# Substitutions in a nanobody directed at a Listeria DUF3850 protein

The target was a DUF3850 domain-containing protein from Listeria.

Target sequence: MCVIRAIHELKTEQAYFSEVWDGKKRFEIRKDDRNFAVDDTLVLREIQHHHYTGNCVLAKITYMTDFMQREGYKVLGIEIIANYSGLHEEYMELVKAIHGGGWRRSVQKEERRTTGNKRQQRRLFPRD

Starting nanobody, numbered sequentially along the chain: QVQLVESGGGLVQPGGSLRLSCAASGFTVEYAIMAWFRQAPGKEREGVSWLIGDDGFTTYVDSVKDRFTISRHNANNTVYLQMNMLKPEDTAIYYCAAVDLDEVVEENSGFQYWGQGTQVTVSS

Folding the sequences together gives this model.
């Protein structure tokens, strides 16, 4: 199966993560060690003090340029698909396993929203 | 020394138009990510529009899409925000902001430079 879109997991420090989460920052500047392309999906995972917080943002790359960038770096324009919070690492491993096999549009049906996110569709992890 | 100076705000009736200007010095707007933000009384500052890249890719928050247009005039180092079909909920202080791509920028950089703002008031 040829994967039309790739999914890339990126770590994002809390300060910049909150700006993306709130829709204030519509770009990411990243070293392109993943072969980024327009229409790829980013899974931006929040980190604080070197630990994942359980929050993430799913975003679509809507444009890309290397203008004025150091070799190997890209400016990625992004559109937010969904925000998630409270994800246990086991659910993140499931998401990574799906992405490792080439995410499809059907995977978007499993995305989860936080308590503060009013678009929550389903739980990704058991309460018990 | 980097400076962003906004102008063009004022009082306008609903349905009216205004054009905001952001004159930049100390860096070249063509080599920057330029953006407009706004802050209404009692609310957090929010992004409004972004202009990215030498080809001028633009994006907007949904509430202003098709009413506001960001543009860049490289010759006078100025960015504009054309605001049409203004609504009372557009009332805010509008800020110009920039990320200078010509500087050394760390991954996950945020907006470095901010103007002092210009007031836009939309009331009947």
């Amino acid at each position: 199966m040829c994967v039309i879109r790739a999914i890339h997991e990126l770590k994002t420090e809390q300060a910049y993560f909150s700006e993306v989460w709130d829709g204030k920052k519509r770009f990411e500047i990243r070293k392109d060690d993943r072969n980024f392309a327009v229409d790829d999906t980013l899974v931006l995972r929040e980190i604080q003090h070197h630990h994942y917080t359980g929050n993430c943002v799913l975003a679509k790359i809507t444009y890309m340029t290397d203008f004025m960038q150091r070799e190997g770096y890209k400016v990625l324009g992004i559109e937010i698909i969904a925000n998630y919070s409270g994800l246990h690492e086991e659910y993140m491993e499931l998401v990574k396993a799906i992405h490792g096999g080439g995410w499809r549009r059907s995977v978007q049906k499993e995305e989860r929203r936080t308590t503060g996110n009013k678009r929550q569709q389903r739980r990704l992890f058991p309460r018990d | 020394q980097v400076q962003l100076v906004e102008s063009g705000g004022g009082l306008v009736q609903p349905g009216g138009s205004l054009r905001l200007s952001c004159a930049a010095s100390g860096f070249t707007v063509e080599y920057a990510i330029m953006a407009w933000f706004r802050q209404a009384p009692g609310k957090e500052r929010e992004g409004v529009s972004w202009l990215i890249g030498d080809d001028g890719f633009t994006t907007y928050v949904d509430s202003v899409k098709d009413r506001f247009t960001i543009s860049r005039h490289n010759a006078n180092n100025t960015v504009y925000l054309q605001m049409n079909m203004l609504k009372p909920e557009d009332t805010a202080i509008y800020y110009c902001a920039a990320v200078d791509l010509d500087e050394v920028v760390e991954e996950n950089s945020g907006f470095q430079y901010w103007g002092q703002g210009t007031q836009v008031t939309v009331s009947s």

All structures and binding effects described here were computed, and none was measured.

## CDR3 along the target strand from Phe27 to Lys31

Substitution of binder glutamate 107 to serine appeared inconsequential for predicted binding, and the starting design remained the reference. Glu107 had rested against target Arg30 and Tyr73 and hydrogen-bonded to the Lys31 backbone. Serine instead met target Ile29 and bonded through its backbone to Lys25, while binder Glu106 took over the Tyr73 contact. These replacements may have offset the losses.

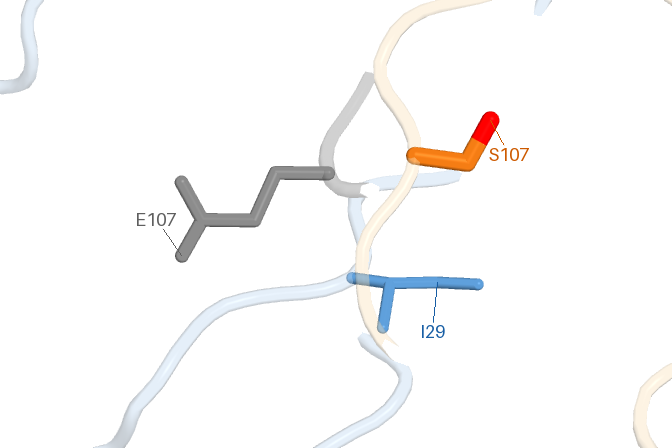
Glutamate 107 to serine near target Ile29, with the old binder laid onto the new pose, the old side chain gray, the new one orange and the target blue. These views use one predicted model apiece and draw its polar contacts as dashes; some don't hold up in repeat predictions, and the text doesn't count them.

Next to the reference, the valine 99 to proline variant was predicted to bind far worse and was discarded. Val99 had packed against target Phe27, and the variant could not be placed reliably. Proline restricts the backbone and lacks an amide hydrogen, so it may have distorted the base of CDR3.

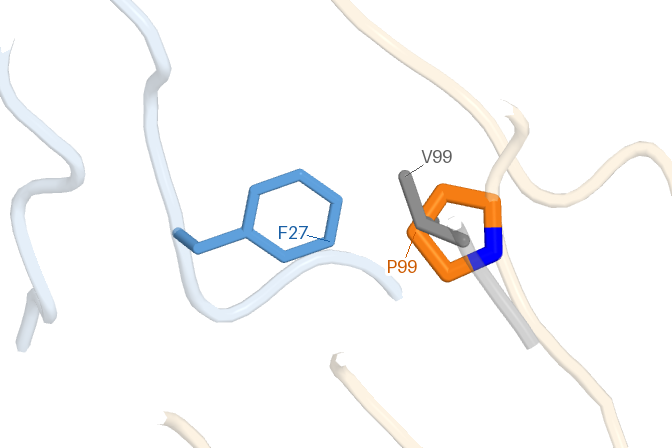
Valine 99 to proline beside target Phe27, laid onto the reference pose.

## The loops around target Tyr63, Phe67 and Met68

Changing tyrosine 31 to asparagine, aspartate 54 to proline and glutamate 107 to aspartate had a neutral influence on modelled binding, so the reference stood. Asn31 kept the contacts with target Phe67 and Met68, and Pro54 stayed against Phe67. The shorter Asp107 lost the glutamate's contacts and lay near the like charge of target Glu28, at no evident net cost.

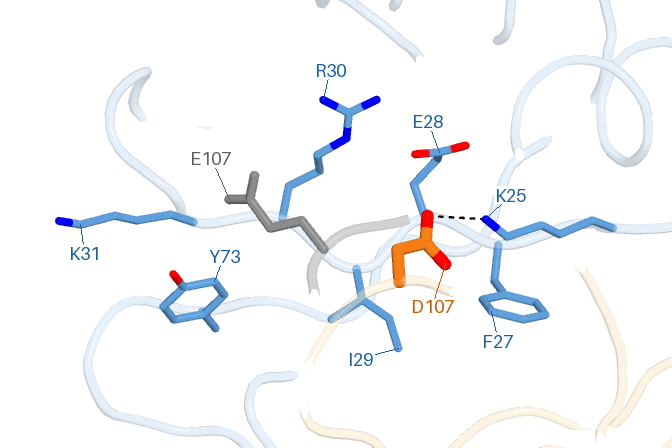
Glutamate 107 to aspartate among target Glu28, Arg30, Lys31 and Tyr73.

The combination of isoleucine 52 to leucine, aspartate 54 to glycine and leucine 101 to isoleucine appeared highly detrimental to predicted binding and was dropped. The original residues had touched target Tyr63, Phe67 and Val75, respectively, and no dependable pose emerged for the variant. Altered branching or a more flexible CDR2 could have spoiled the fit, but the effects were not separated.

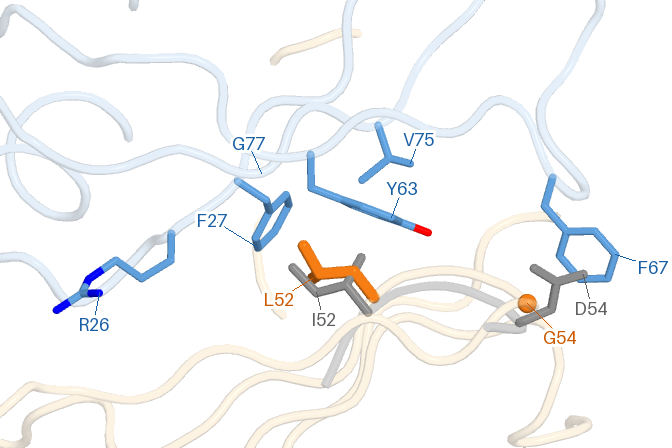
Isoleucine 52 to leucine and aspartate 54 to glycine near target Phe27, Tyr63 and Phe67.

Compared with the reference, the tyrosine 31 to isoleucine variant was expected to bind worse and was not kept. Either side chain lay against target Phe67 and Met68, so the contacts did not explain the decline. A hydrophobic residue was evidently not sufficient here, despite its nonpolar neighbors.

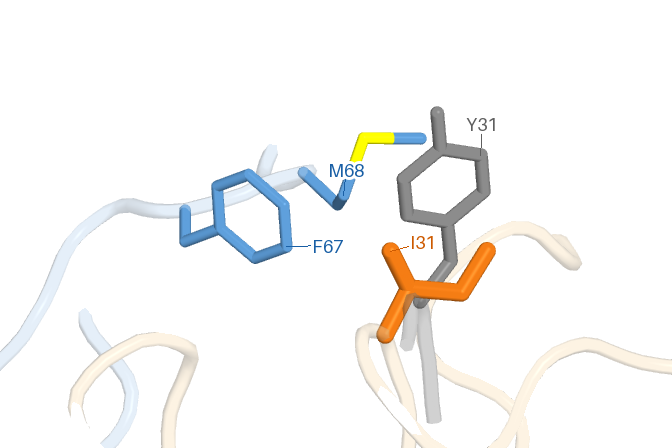
Tyrosine 31 to isoleucine beside target Phe67 and Met68.

Substituting glutamate 30 to glutamine, valine 99 to leucine and leucine 101 to aspartate strongly disfavored computed binding, and the reference was retained. Binder Glu30 had only grazed target Phe67, whereas Val99 and Leu101 had sat against target Phe27 and Val75. A charge at this nonpolar surface could have been costly, although the variant's placement was too uncertain to show it.

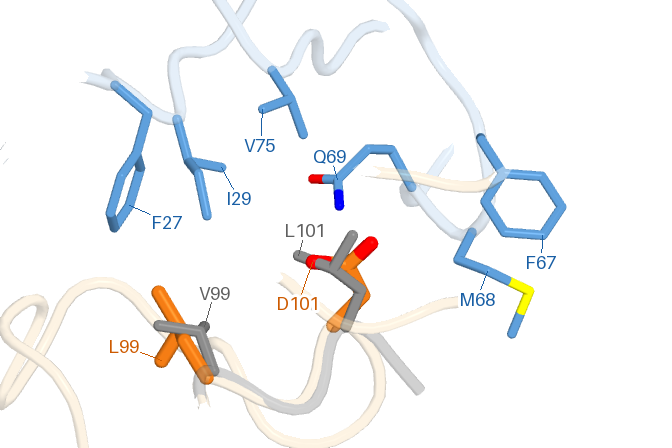
Leucine 101 to aspartate and valine 99 to leucine near target Phe27, Met68 and Val75, laid onto the reference pose.

## Contacts with target Tyr16, Lys24 and Arg30

Together, tryptophan 50 to asparagine, aspartate 54 to isoleucine and glycine 110 to phenylalanine appeared very damaging to predicted binding and were set aside. Trp50 had lain against target Lys24 and Arg26 and hydrogen-bonded to the Lys24 backbone. Asp54 had met target Phe67, and Gly110 had scarcely reached target Tyr16. With no trustworthy pose, loss of the broad indole ring was only one possible cause.

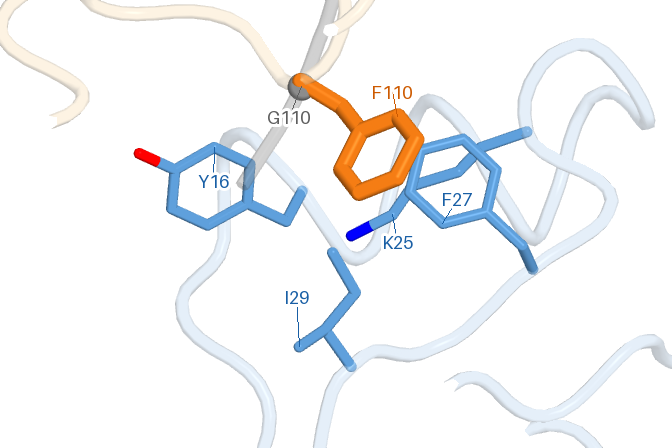
Glycine 110 to phenylalanine near target Tyr16, Lys25 and Phe27, laid onto the reference pose.

The variant with tyrosine 31 to glutamine, asparagine 108 to aspartate and glycine 110 to valine was modelled to bind about as well as the reference, which stayed in place. Gln31 kept target Met68 but lost Phe67. Asp108 still touched target Tyr16 but lacked the asparagine's hydrogen bonds to Lys25, Ile29 and Arg30. New packing of Val110 against target Tyr16 may have compensated.

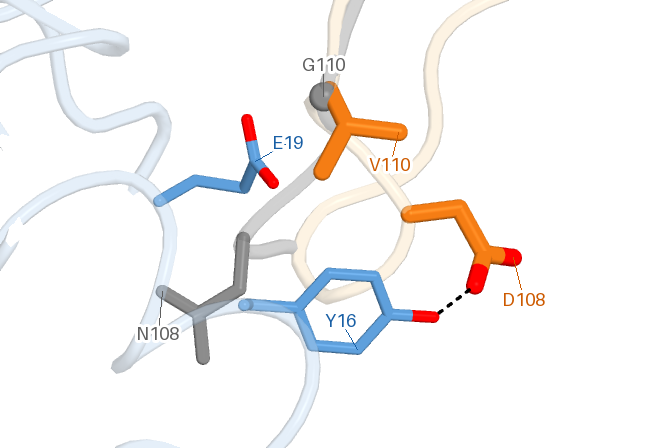
Asparagine 108 to aspartate and glycine 110 to valine near target Tyr16 and Glu19, with the old binder laid onto the new pose.

Changing tyrosine 31 to asparagine, aspartate 102 to glutamate and glutamate 107 to aspartate had little influence on predicted binding, and the set was not adopted. Asn31 and Glu102 both touched target Met68, but position 31 lost Phe67. Asp107 retained only target Arg30, again suggesting that the glutamate's bond to target Lys31 was dispensable.

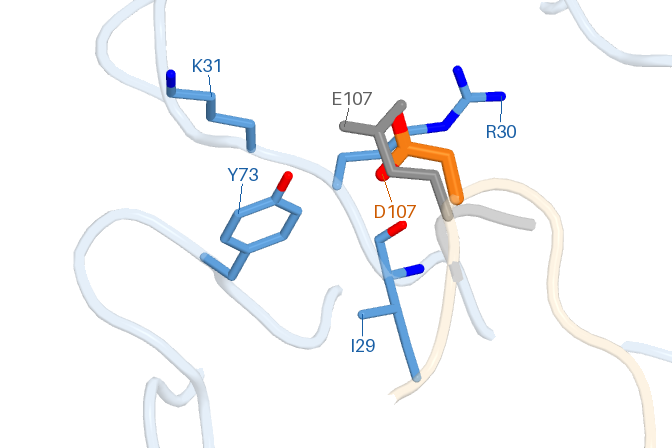
Glutamate 107 to aspartate beside target Ile29, Arg30, Lys31 and Tyr73.

Glycine 110 to threonine appeared beneficial to computed binding, and this variant became the reference. Where glycine had hardly touched target Tyr16, threonine packed against it. The substitution was made alone, so the gain belonged to it, plausibly because a small branched side chain filled space beside the ring. Valine had made a similar contact earlier, when accompanying substitutions may have masked a benefit.

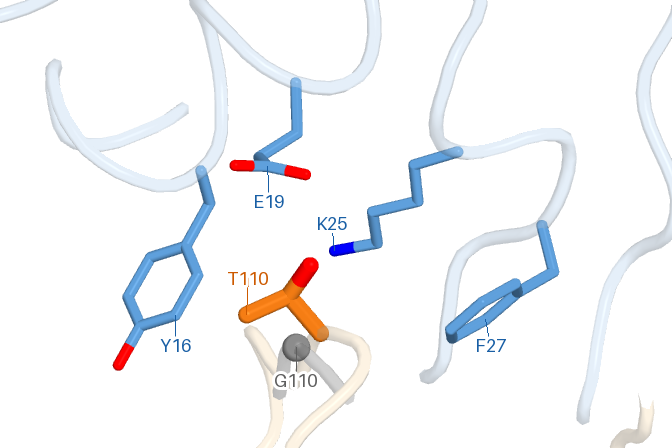
Glycine 110 to threonine among target Tyr16, Glu19, Lys25 and Phe27.

## CDR2 and neighboring loops at target Phe27 and Tyr63

Next to the new reference, the variant with isoleucine 52 to glutamate, phenylalanine 57 to tyrosine and glutamate 107 to arginine was predicted to bind far worse and was rejected. Ile52 and Phe57 had covered target Tyr63, with Phe57 also reaching Thr62. The variant's position was unresolved. It put a charge into that nonpolar pair and reversed another that had faced target Arg30, and either change could have contributed.

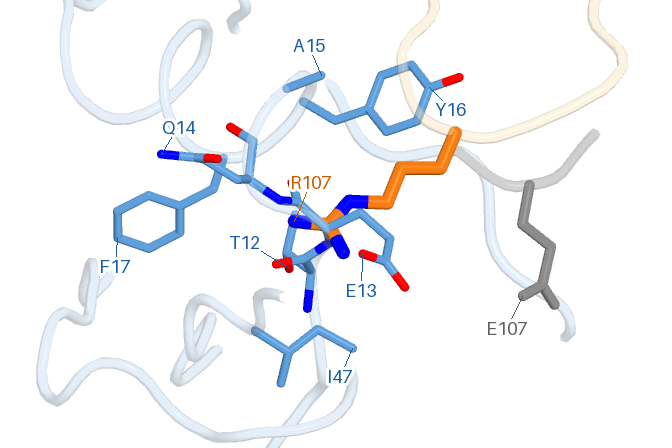
Glutamate 107 to arginine near target Glu13, Gln14 and Tyr16, laid onto the reference pose.

Substituting isoleucine 33 to leucine, aspartate 54 to tyrosine and serine 109 to methionine strongly disfavored modelled binding, leaving the reference unchanged. Ile33 had contacted target Phe27, Asp54 had met target Phe67, and the Ser109 backbone had bonded to target Lys25. Crowding by the larger side chains was conceivable, but there was no reliable complex to inspect.

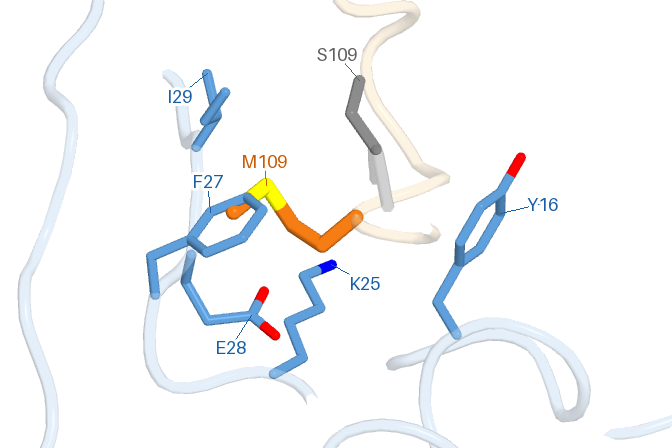
Serine 109 to methionine near target Tyr16, Lys25 and Ile29, laid onto the reference pose.

Tyrosine 31 to asparagine, aspartate 54 to proline and phenylalanine 111 to tyrosine together appeared beneficial to predicted binding and were carried into the reference. Asn31 and Pro54 preserved their positions' contacts, while binder Leu101 lost touch with target Met68. Tyr111 stayed against target Phe27 and also reached Lys24, packing against it and hydrogen-bonding to its backbone. The added hydroxyl was a plausible source of the gain, since the other two substitutions had been part of a neutral variant, but it was never tested alone.

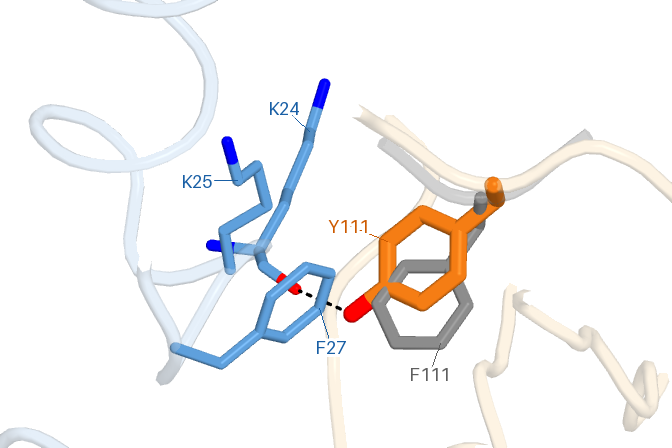
Phenylalanine 111 to tyrosine beside target Lys24, Lys25 and Phe27.

Against this reference, the variant with tryptophan 50 to leucine, proline 54 to serine and valine 105 to leucine was expected to bind much worse and was discarded. It gave no credible pose. Pro54 had rested on target Phe67, and Val105 had only brushed target Arg70. Leucine lacks the flat surface and side-chain hydrogen-bond donor of tryptophan, which may have mattered at target Lys24 and Arg26.

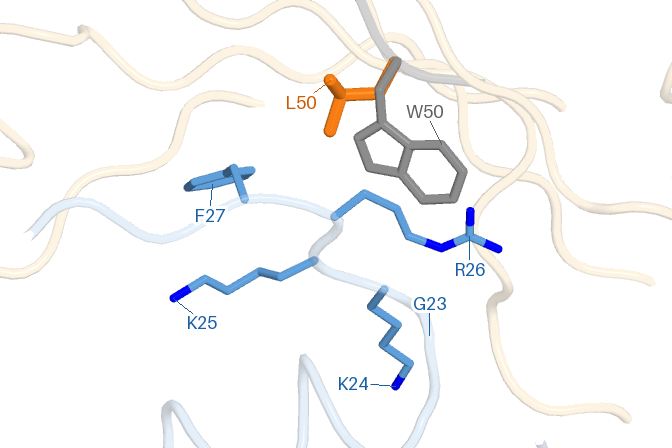
Tryptophan 50 to leucine near target Lys24 and Arg26, laid onto the reference pose.

## CDR3 between target Tyr16 and Tyr73

Changing glycine 53 to arginine, aspartate 102 to lysine and asparagine 108 to proline strongly disfavored predicted binding, and none was kept. Arg53 gained contacts with target Tyr63, Thr65 and Phe67, including a hydrogen bond to Thr65, and Lys102 still met target Met68. Pro108 exchanged target Tyr16 and Arg30 for a backbone bond to Lys25, which binder Ser109 lost. Binder Glu107 left target Arg30 and Lys31 for Tyr16 and a salt bridge with Lys25. This rearrangement of CDR3 may have outweighed the new contacts.

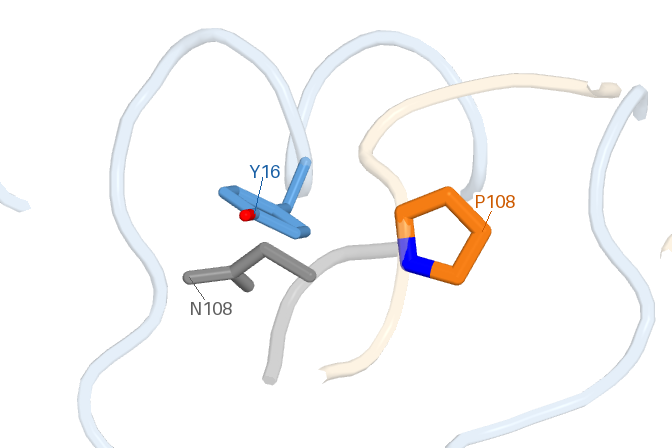
Asparagine 108 to proline beside target Tyr16, with the old binder laid onto the new pose.

Valine 99 to phenylalanine, glutamate 106 to tyrosine and glutamate 107 to phenylalanine appeared highly detrimental to computed binding, so the reference held. Phe99 reached target Ile29 as well as Phe27, and Tyr106 packed against Ile29 and bonded to target Gln69. Phe107, however, left target Arg30, Lys31 and Tyr73 for Tyr16. Binder Asn108 lost target Tyr16 and Arg30, and Thr110 lost a hydrogen bond it had made to target Glu19. The aromatic residues seemed to gain their contacts by displacing more useful ones.

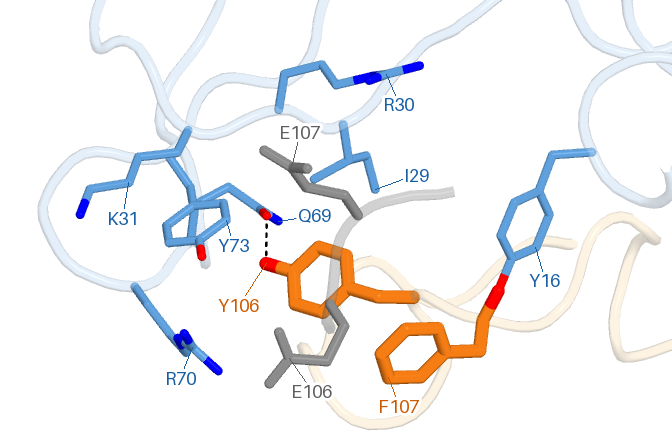
Glutamate 106 to tyrosine and glutamate 107 to phenylalanine among target Tyr16, Ile29, Arg30, Gln69 and Tyr73.

Next to the reference, the variant with aspartate 102 to glutamate, glutamate 106 to proline and glutamate 107 to aspartate was predicted to bind better, and it became the reference. Glu102 kept target Met68, and Pro106 packed against target Tyr73, whereas Glu106 had only skimmed Ile29 and Arg70. Asp107 traded the glutamate's contacts for a backbone-to-backbone hydrogen bond with target Ile29. Binder Leu101 gained a backbone bond to target Gln69 and Ser109 met target Ile29, although Asn108 lost its bond to target Arg30. Proline may have shaped the loop for pairing with the target strand, but its contribution was not isolated.

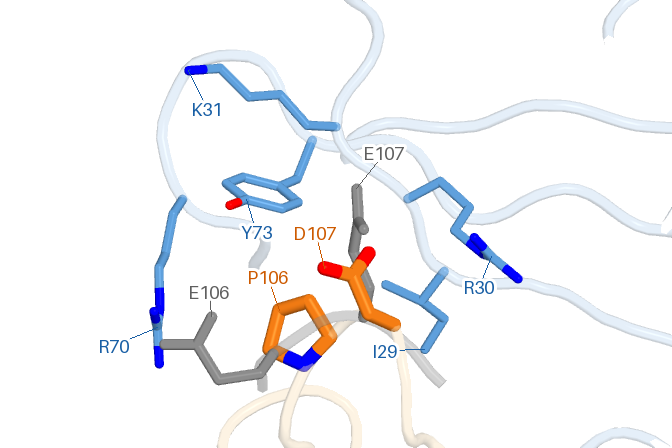
Glutamate 107 to aspartate and glutamate 106 to proline near target Ile29, Arg30 and Tyr73.

Substituting valine 99 to phenylalanine, aspartate 107 to leucine and serine 109 to asparagine strongly disfavored modelled binding, and the variant was dropped. The original residues had engaged target Phe27, Ile29 and Lys25 through packing and backbone hydrogen bonds. Larger side chains may have disturbed this close fit, although the variant could not be positioned with confidence.

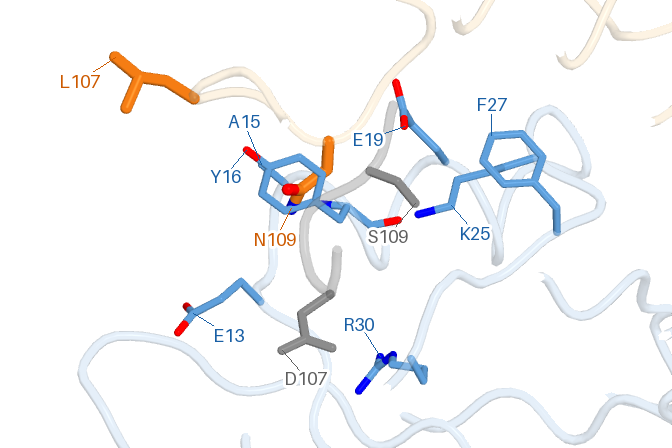
Serine 109 to asparagine and aspartate 107 to leucine near target Tyr16, Lys25 and Arg30, laid onto the reference pose.

## The interface as a whole

The best design carried tyrosine 31 to asparagine, aspartate 54 to proline, aspartate 102 to glutamate, glutamate 106 to proline, glutamate 107 to aspartate, glycine 110 to threonine and phenylalanine 111 to tyrosine. It was predicted to bind far better than the starting nanobody, and its interface was modelled with confidence.

Final sequence: QVQLVESGGGLVQPGGSLRLSCAASGFTVENAIMAWFRQAPGKEREGVSWLIGPDGFTTYVDSVKDRFTISRHNANNTVYLQMNMLKPEDTAIYYCAAVDLEEVVPDNSTYQYWGQGTQVTVSS

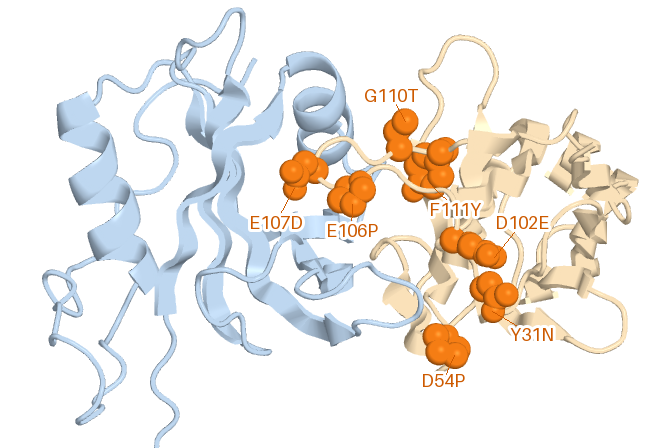
The whole final complex, with the target pale blue, the binder pale orange and the side chains that differ from the start as orange spheres.

The predictions favored a binder that covered the target's aromatic residues with closely fitted side chains. Binder Ile33, Val99 and Tyr111 met target Phe27, while Ile52, Phe57 and a hydrogen-bonding Asp55 met target Tyr63. Binder Trp50 supplied a broad ring against target Lys24 and Arg26. The target's Phe67 and Met68 patch accepted tyrosine or asparagine at binder position 31, aspartate or proline at 54, and either acidic residue at 102.

Every predicted gain involved CDR3. The clearest preference was for threonine over glycine at 110, against target Tyr16 and, in the final design, bonded to Glu19. Within combinations, the predictions also favored tyrosine at 111, reaching the target Lys24 backbone, and proline at 106, against target Tyr73. Position 107 tolerated serine, aspartate or glutamate, and the final loop used backbone bonds from binder positions 101, 107 and 109 to target Gln69, Ile29 and Lys25.

The predictions disfavored proline at 99 and isoleucine at 31, each tested alone. Evidence from combinations, which was less specific, argued against replacing Trp50, placing a negative charge at 52 or 101, or enlarging 99, 107 or 109. New contacts did not improve predicted binding when they came with the loss of binder position 108 from target Tyr16.